User: The target is an ImmA/IrrE family metallo-endopeptidase: MTISIMGTCYDIHFVKEYPERLKGVGEYADGLFNRCNREIYILKNRDKDFTDEGRKRHMNCVLRHEIIHAYLEESGLSANSNMISAWAQNEEMVDWLAIQSPKIFATFQEVGCLD
The starting design is a 91-residue minibinder: GLEFARDVVRLVAQDPQFSATLFRDEDGNLMLRLSFRNDEDMVSADIYVNMPGRTVDELIDLTLQRLAGFGEAARGVVEAVERLARRYRNQ

The two are predicted to dock like this:
Amino acid sequence: MTISIMGTCYDIHFVKEYPERLKGVGEYADGLFNRCNREIYILKNRDKDFTDEGRKRHMNCVLRHEIIHAYLEESGLSANSNMISAWAQNEEMVDWLAIQSPKIFATFQEVGCLD
Amino acid sequence: GLEFARDVVRLVAQDPQFSATLFRDEDGNLMLRLSFRNDEDMVSADIYVNMPGRTVDELIDLTLQRLAGFGEAARGVVEAVERLARRYRNQ
């Protein structure tokens, strides 16, 4: 699946295992955001302790997490976070959410991970 | 298992490349999300902490497996969590 995030194309992969080049950091990861290649990987949840519905909801939560990373990266906010001690009270972050959130929710709707 | 998971959150937060979040998912399951970042990748792995029947030893093993899976950069954090785990493995 390919999506556009703030004018940048990102590839989203749902996989049973990561490609070899990513296994060094992603072997057991449920989600991976690769900034340089503009890729999102979601590992298919095989946990027997989840129902089929529970596995789907978990995968959607992970996918939303990775899409938010993509938005924070493309907007430049990821580079600034190390300087902020009270991140949740940052006016820049609040304004970013107010401006960008309709686009983010449209992306969630496009990929079908809102539930 | 909750006490171990909370200690992991505090311990992992000491390394800026790592983070951990303890949260409840939409089904009420208690989840531990372990995260790692470097210049190229941001990765996360979730562990179902309060799964019925899950022992503390199993939770420790899963935590160490997920952290080690982030690669060589995680060696120090893995060793720190192994030391933490000694307080819990007699369960």
How does it sit on the target?

Model: The binder's third strand pairs with a target strand, with backbone hydrogen bonds from binder Met42 and Ser44 to target Phe33, Gly31 and Asp30. Binder Glu26 and Asp27 form salt bridges with target Arg64 and Arg57, and the binder's second helix rests against target Tyr28. All structures and binding effects here are computed estimates that experiments would have to confirm.

User: Binder Gln65 lies against target Tyr28. Tell me if mutating glutamine 65 to glutamate compromises binding.

Model: No, predicted binding is intact. Glutamate, similar in shape, keeps that contact. With no clear gain, the mutation is not kept.

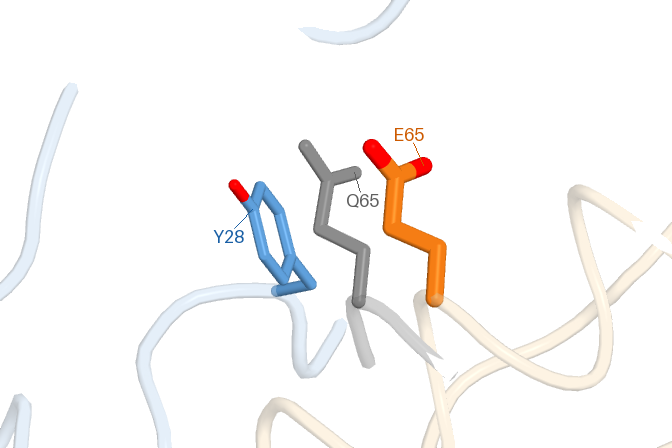
Glutamine 65 to glutamate beside target Tyr28, with the old side chain gray, the new one orange and the target blue. The close-ups each come from a single predicted structure, whose polar contacts are dashed; a bond that most other predictions lack is treated as absent in the text.

User: Binder Arg66 also leans on target Tyr28. Is the arginine 66 to isoleucine variant a stronger binder?

Model: No, it is predicted to be weaker, and has no reliable pose. A short, branched side chain may reach the ring less well.

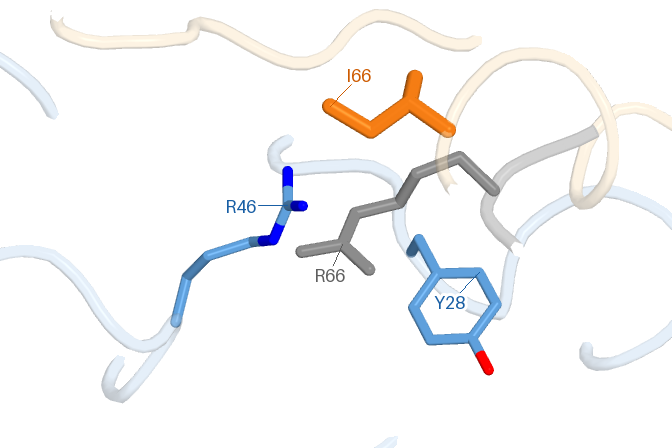
Arginine 66 to isoleucine, with target Tyr28 and Arg46.

User: Binder Ala45, in the third strand, grazes target Tyr28, Ala29 and Asp30. Verdict on alanine 45 to tyrosine?

Model: Detrimental in the prediction. The binder's placement becomes uncertain, perhaps because a large ring cannot fit beside the paired strands.

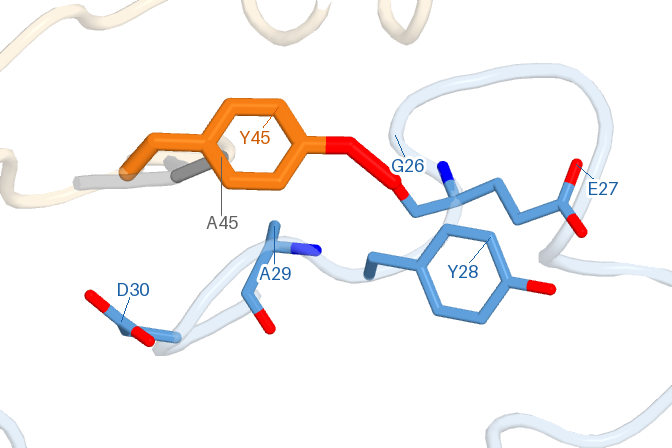
Alanine 45 to tyrosine, with target Gly26 through Asp30.

User: Binder Asp25 brushes target Phe50, while binder Glu40 bonds to the backbone of target Arg35 and touches Cys36. With aspartate 25 to leucine and glutamate 40 to aspartate, is the design stronger or weaker?

Model: Neither; it is modelled to bind equivalently. Leucine reaches target His58 and Cys61, but aspartate keeps only the backbone bond, and binder Glu26 loses its salt bridge. These changes may cancel. The starting design remains the best design so far.

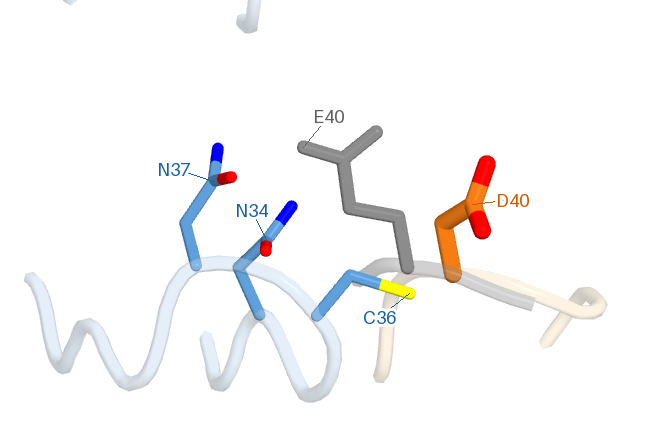
Glutamate 40 to aspartate, with target Asn34, Cys36 and Asn37.

User: Binder Met42 lies against target Phe33 and His69, and binder Met51 against target Asp49. Explain whether methionine 42 to aspartate with methionine 51 to proline gains or loses affinity.

Model: It gains predicted affinity, and both mutations carry forward. Those contacts persist, while target Arg35 gains a salt bridge from binder Asp42 and a backbone hydrogen bond with binder Asn38. The charge pairing plausibly outweighs repulsion from nearby target Glu91, though proline could also help by stiffening its loop.

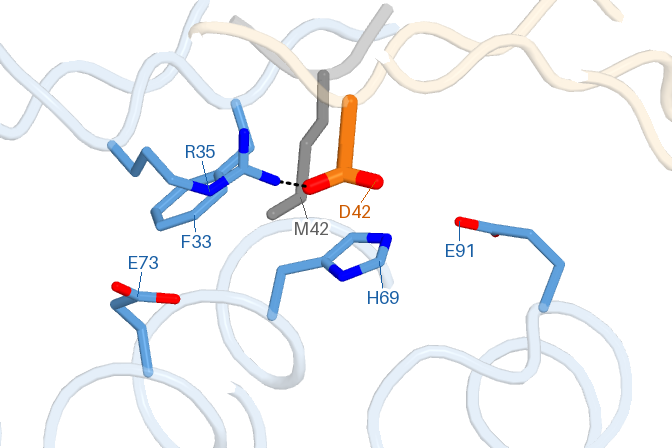
Methionine 42 to aspartate, with target Phe33, Arg35, His69 and Glu91.

User: Binder Asn38 and Glu40 both make backbone hydrogen bonds with target Arg35. Tell me if asparagine 38 to glutamine with glutamate 40 to tryptophan compromises binding.

Model: Yes, predicted binding is severely compromised. No dependable pose emerges; the extra bulk may distort this loop, but either mutation could be responsible.

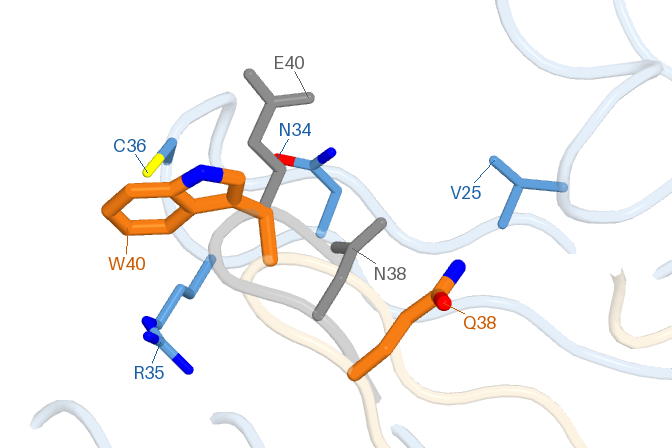
Asparagine 38 to glutamine and glutamate 40 to tryptophan, with target Asn34, Arg35 and Cys36.

User: Binder Asp42 pairs with target Phe33, and binder Asp46 hydrogen-bonds to target Asp30 and His58. Does aspartate 42 to proline with aspartate 46 to serine make a stronger binder?

Model: No, the prediction is a far weaker one, which cannot be placed with confidence. Proline lacks both the amide hydrogen used in strand pairing and a charge for target Arg35, a likely cause, although serine may contribute.

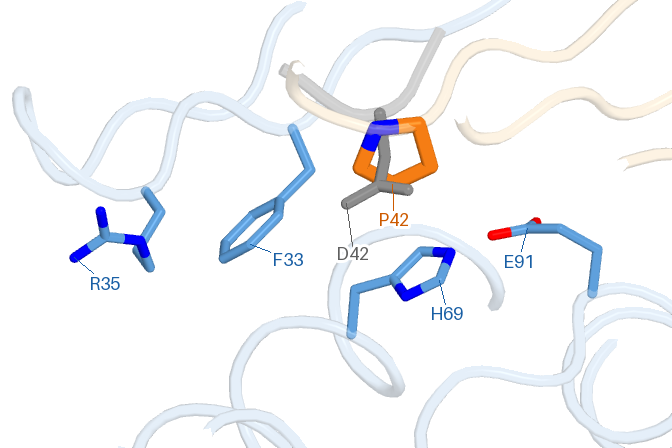
Aspartate 42 to proline, with target Phe33, Arg35 and His69.

User: Besides bonding to target His58, binder Asp46 sits near the like charge of target Asp30. Verdict on aspartate 46 to tyrosine?

Model: Highly beneficial as computed, making this the best design so far. Tyrosine keeps the backbone hydrogen bond and settles against target Asp30, His58 and Val62. It probably relieves repulsion while covering a partly nonpolar patch.

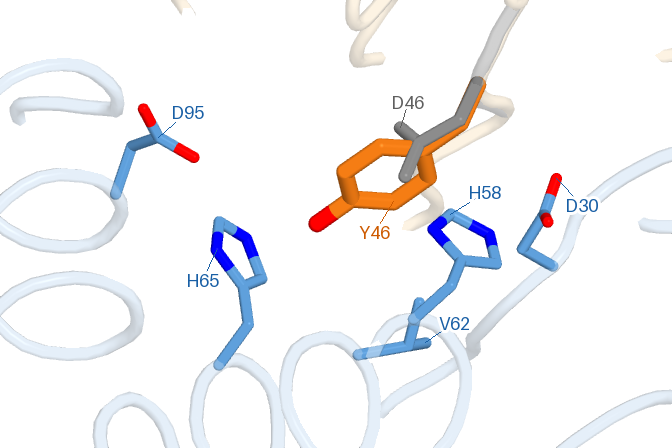
Aspartate 46 to tyrosine, with target Asp30, His58 and Val62.

User: Binder Phe23 has no lasting target contact, and binder Glu40 meets target Arg35 and Cys36. Which better describes phenylalanine 23 to tyrosine with glutamate 40 to glutamine: stronger or weaker?

Model: Neither; expected binding is equivalent, so the pair is not kept. Tyrosine reaches target Ile99 and glutamine preserves the loop's contacts, consistent with conservative changes.

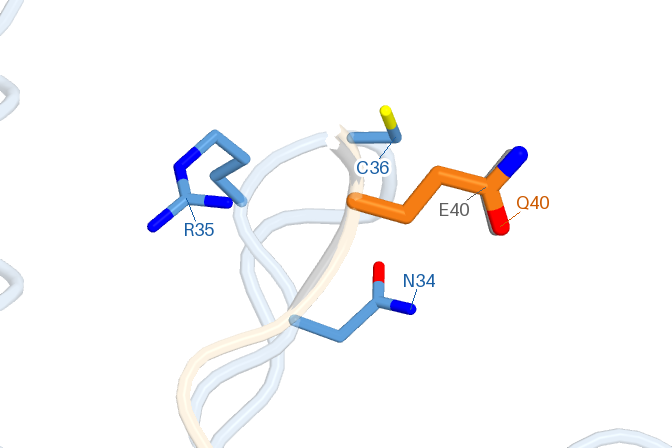
Glutamate 40 to glutamine, with target Asn34, Arg35 and Cys36.

User: Binder Asp25 skims target Phe50, and binder Arg37 is near the positive charge of target Arg35. Explain whether aspartate 25 to isoleucine with arginine 37 to proline gains or loses affinity.

Model: It loses a great deal of predicted affinity, and its pose is uncertain. Proline may disrupt the binder's second strand, outweighing any relief of repulsion, but its effect is not isolated.

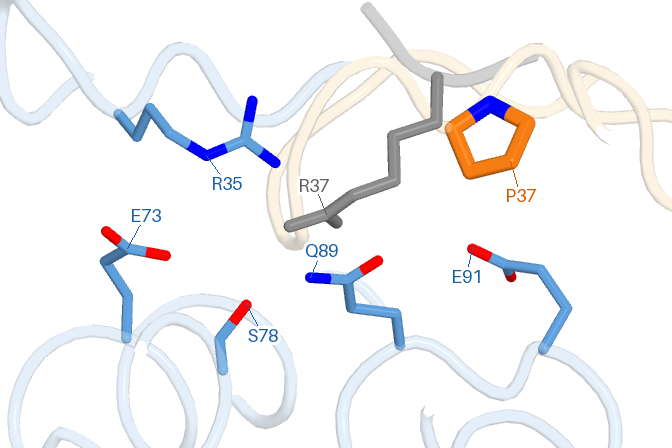
Arginine 37 to proline, laid onto the earlier design's pose, with target Arg35, Gln89 and Glu91.

User: Binder Asp27 forms a salt bridge with target Arg57, and binder Arg66 touches target Tyr28. Tell me if aspartate 27 to tyrosine with arginine 66 to leucine compromises binding.

Model: Yes, modelled binding is compromised. Both new residues touch the same partners, but the salt bridge is gone. That loss, leucine's different fit against the ring, or both could be responsible.

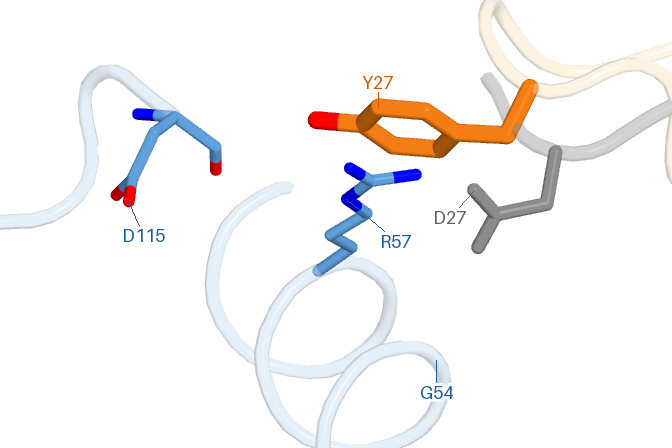
Aspartate 27 to tyrosine, with target Gly54, Arg57 and Asp115.

User: Binder Arg33 rests on target His65, and binder Phe70 hardly reaches target Gly24 and Val25. Does arginine 33 to asparagine with phenylalanine 70 to aspartate make a stronger binder?

Model: No, it is computed to be much weaker. Asparagine makes no stable target contact, and aspartate stays at the margin. Replacing a hydrophobic ring with a charge might also destabilize the binder's own fold.

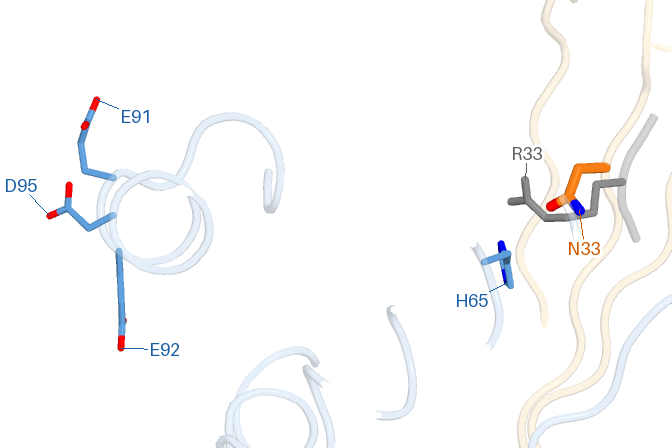
Arginine 33 to asparagine, with target His65, Glu91, Glu92 and Asp95.

User: Neither Phe23 nor Ser35 of the binder consistently touches the target. Verdict on phenylalanine 23 to valine with serine 35 to lysine?

Model: Strongly detrimental in the prediction. Lysine hydrogen-bonds to target His65 and His69 and forms a salt bridge with Glu91, while valine grazes target Asp95. However, binder Met31, Arg33 and Asp42 lose packing on target Phe50, His65 and His69. Lysine may displace its neighbours, or valine may support the sheet poorly.

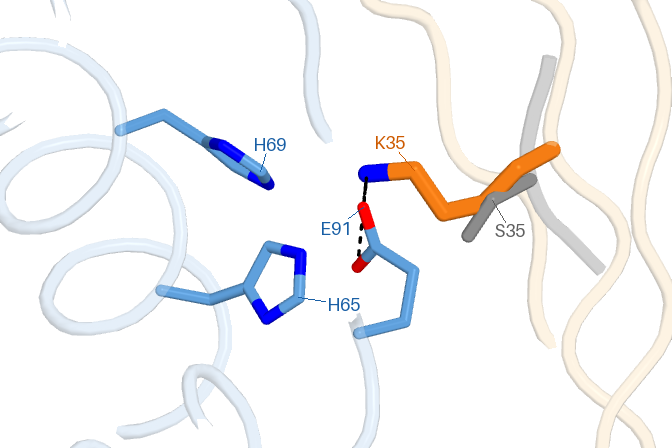
Serine 35 to lysine, with target His65, His69 and Glu91.

User: Binder Pro52, like Phe23, has no regular target partner. Which better describes phenylalanine 23 to tyrosine with proline 52 to alanine: stronger or weaker?

Model: A weaker binder, as modelled. Neither new residue engages the target steadily, so the contacts do not explain the loss.

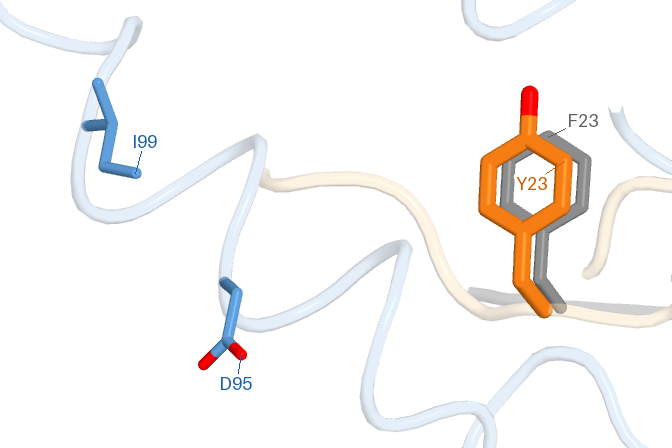
Phenylalanine 23 to tyrosine, with target Asp95 and Ile99.

User: Binder Glu40 meets target Arg35 and Cys36, and binder Asp41 hydrogen-bonds to target Asn34. Explain whether glutamate 40 to glutamine with aspartate 41 to phenylalanine gains or loses affinity.

Model: It gains predicted affinity and becomes the best design so far. Phenylalanine nestles against target Leu22, Val25, Leu32 and Asn34, while glutamine takes over hydrogen bonding to Asn34. Covering that hydrophobic patch is the likelier cause, since the earlier design containing this glutamine shows no gain, but the two may cooperate.

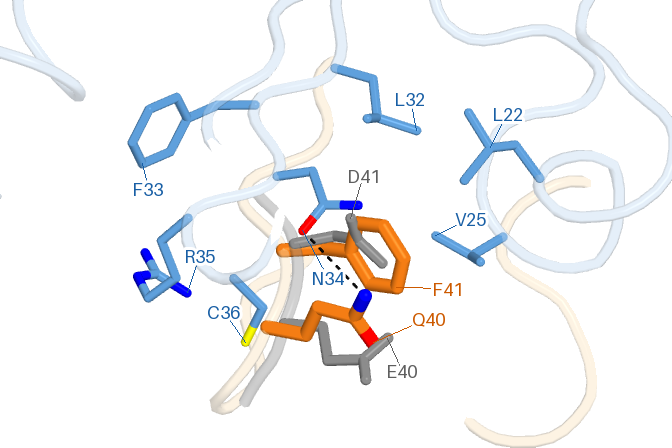
Glutamate 40 to glutamine and aspartate 41 to phenylalanine, with target Leu22, Val25, Leu32 and Asn34.

User: Binder Asp42 contacts target Phe33 and His69 and pairs its charge with target Arg35. Tell me if aspartate 42 to tryptophan compromises binding.

Model: Yes, binding is expected to suffer. Tryptophan additionally reaches target Gln89 and Glu91, but target Arg35 loses both the salt bridge and its bond with binder Asn38. Charge seems to matter more here than size.

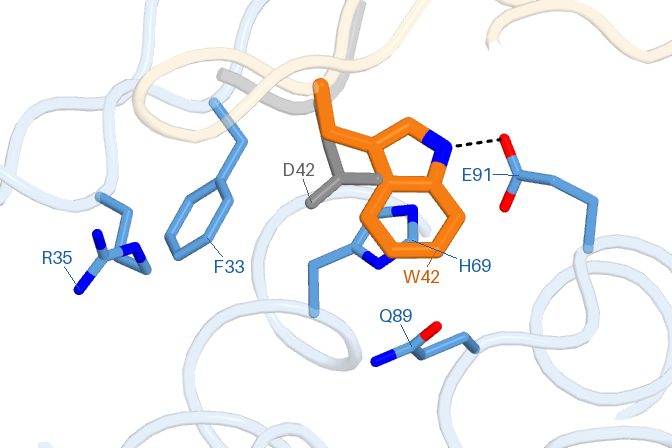
Aspartate 42 to tryptophan, with target Phe33, Arg35, His69, Gln89 and Glu91.

User: Binder Asp27 still has its salt bridge to target Arg57. Is the aspartate 27 to glutamine variant a stronger binder?

Model: No, it is predicted to bind about as well, and is not kept. Glutamine lies against target Arg57 while binder Glu26 picks up the salt bridge, which probably compensates.

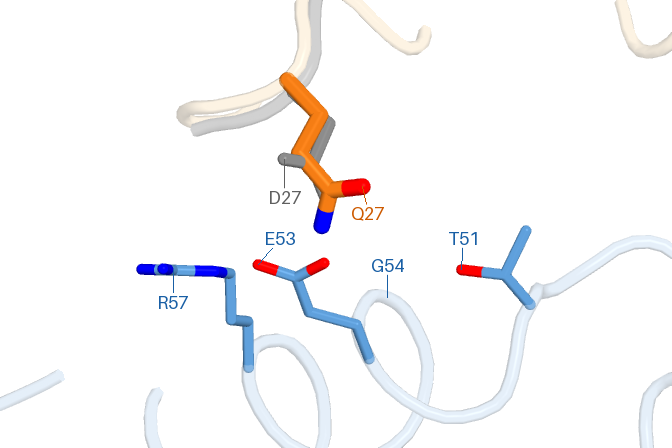
Aspartate 27 to glutamine, with target Glu53, Gly54 and Arg57.

User: Binder Gly71, in a loop, now only brushes target Gly24. Verdict on glycine 71 to leucine?

Model: Detrimental, as computed. Leucine packs against target Gly24, and binder Gly69 gains backbone bonds to target Gly26 and Glu27, so contacts do not account for the loss. The loop may need glycine's flexibility.

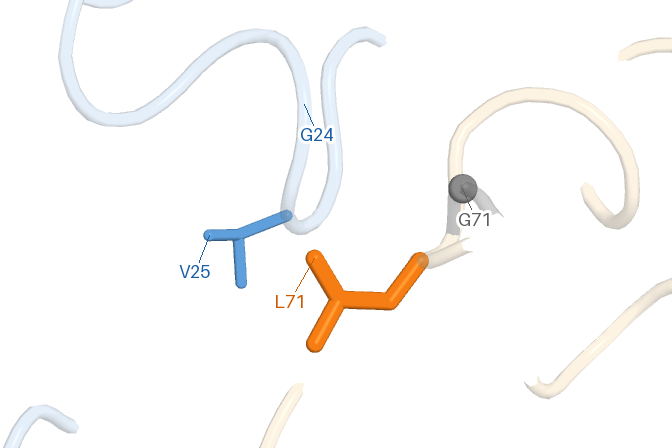
Glycine 71 to leucine, with target Gly24 and Val25.

User: Which design is best overall, and what does this target want from a binder?

Model: The best carries the new residues Gln40, Phe41, Asp42, Tyr46 and Pro51, and is predicted to bind far better than the start, with a confidently modelled interface: GLEFARDVVRLVAQDPQFSATLFRDEDGNLMLRLSFRNDQFDVSAYIYVNPPGRTVDELIDLTLQRLAGFGEAARGVVEAVERLARRYRNQ

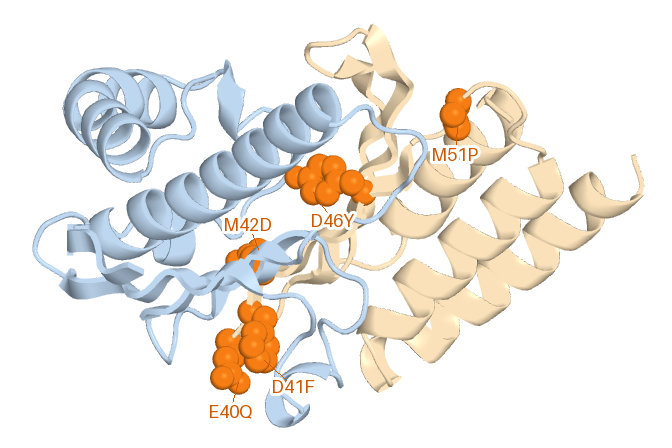
The final complex, with the target pale blue, the binder pale orange and side chains that differ from the start as orange spheres.

The predictions favor a binder strand and adjoining loop paired along target Asp30 to Arg35. That strand does best with an aromatic residue at 41 over target Leu22, Val25 and Leu32, a small acidic residue at 42 for target Arg35, and an uncharged ring at 46 against target His58 and Val62. Binder Tyr46 has the clearest support, because its large gain comes from a single mutation.

Around that core, they favor keeping binder Arg66 against target Tyr28, an acidic residue near target Arg57, and small residues at binder positions 45 and 71. They disfavor tryptophan at 42 and, less certainly because the mutations come in pairs, prolines in the binder's strands, bulk in the loop at 38 and 40, and loss of the rings at 23 and 70. Extra contacts alone do not ensure better predicted binding, especially when they displace existing ones.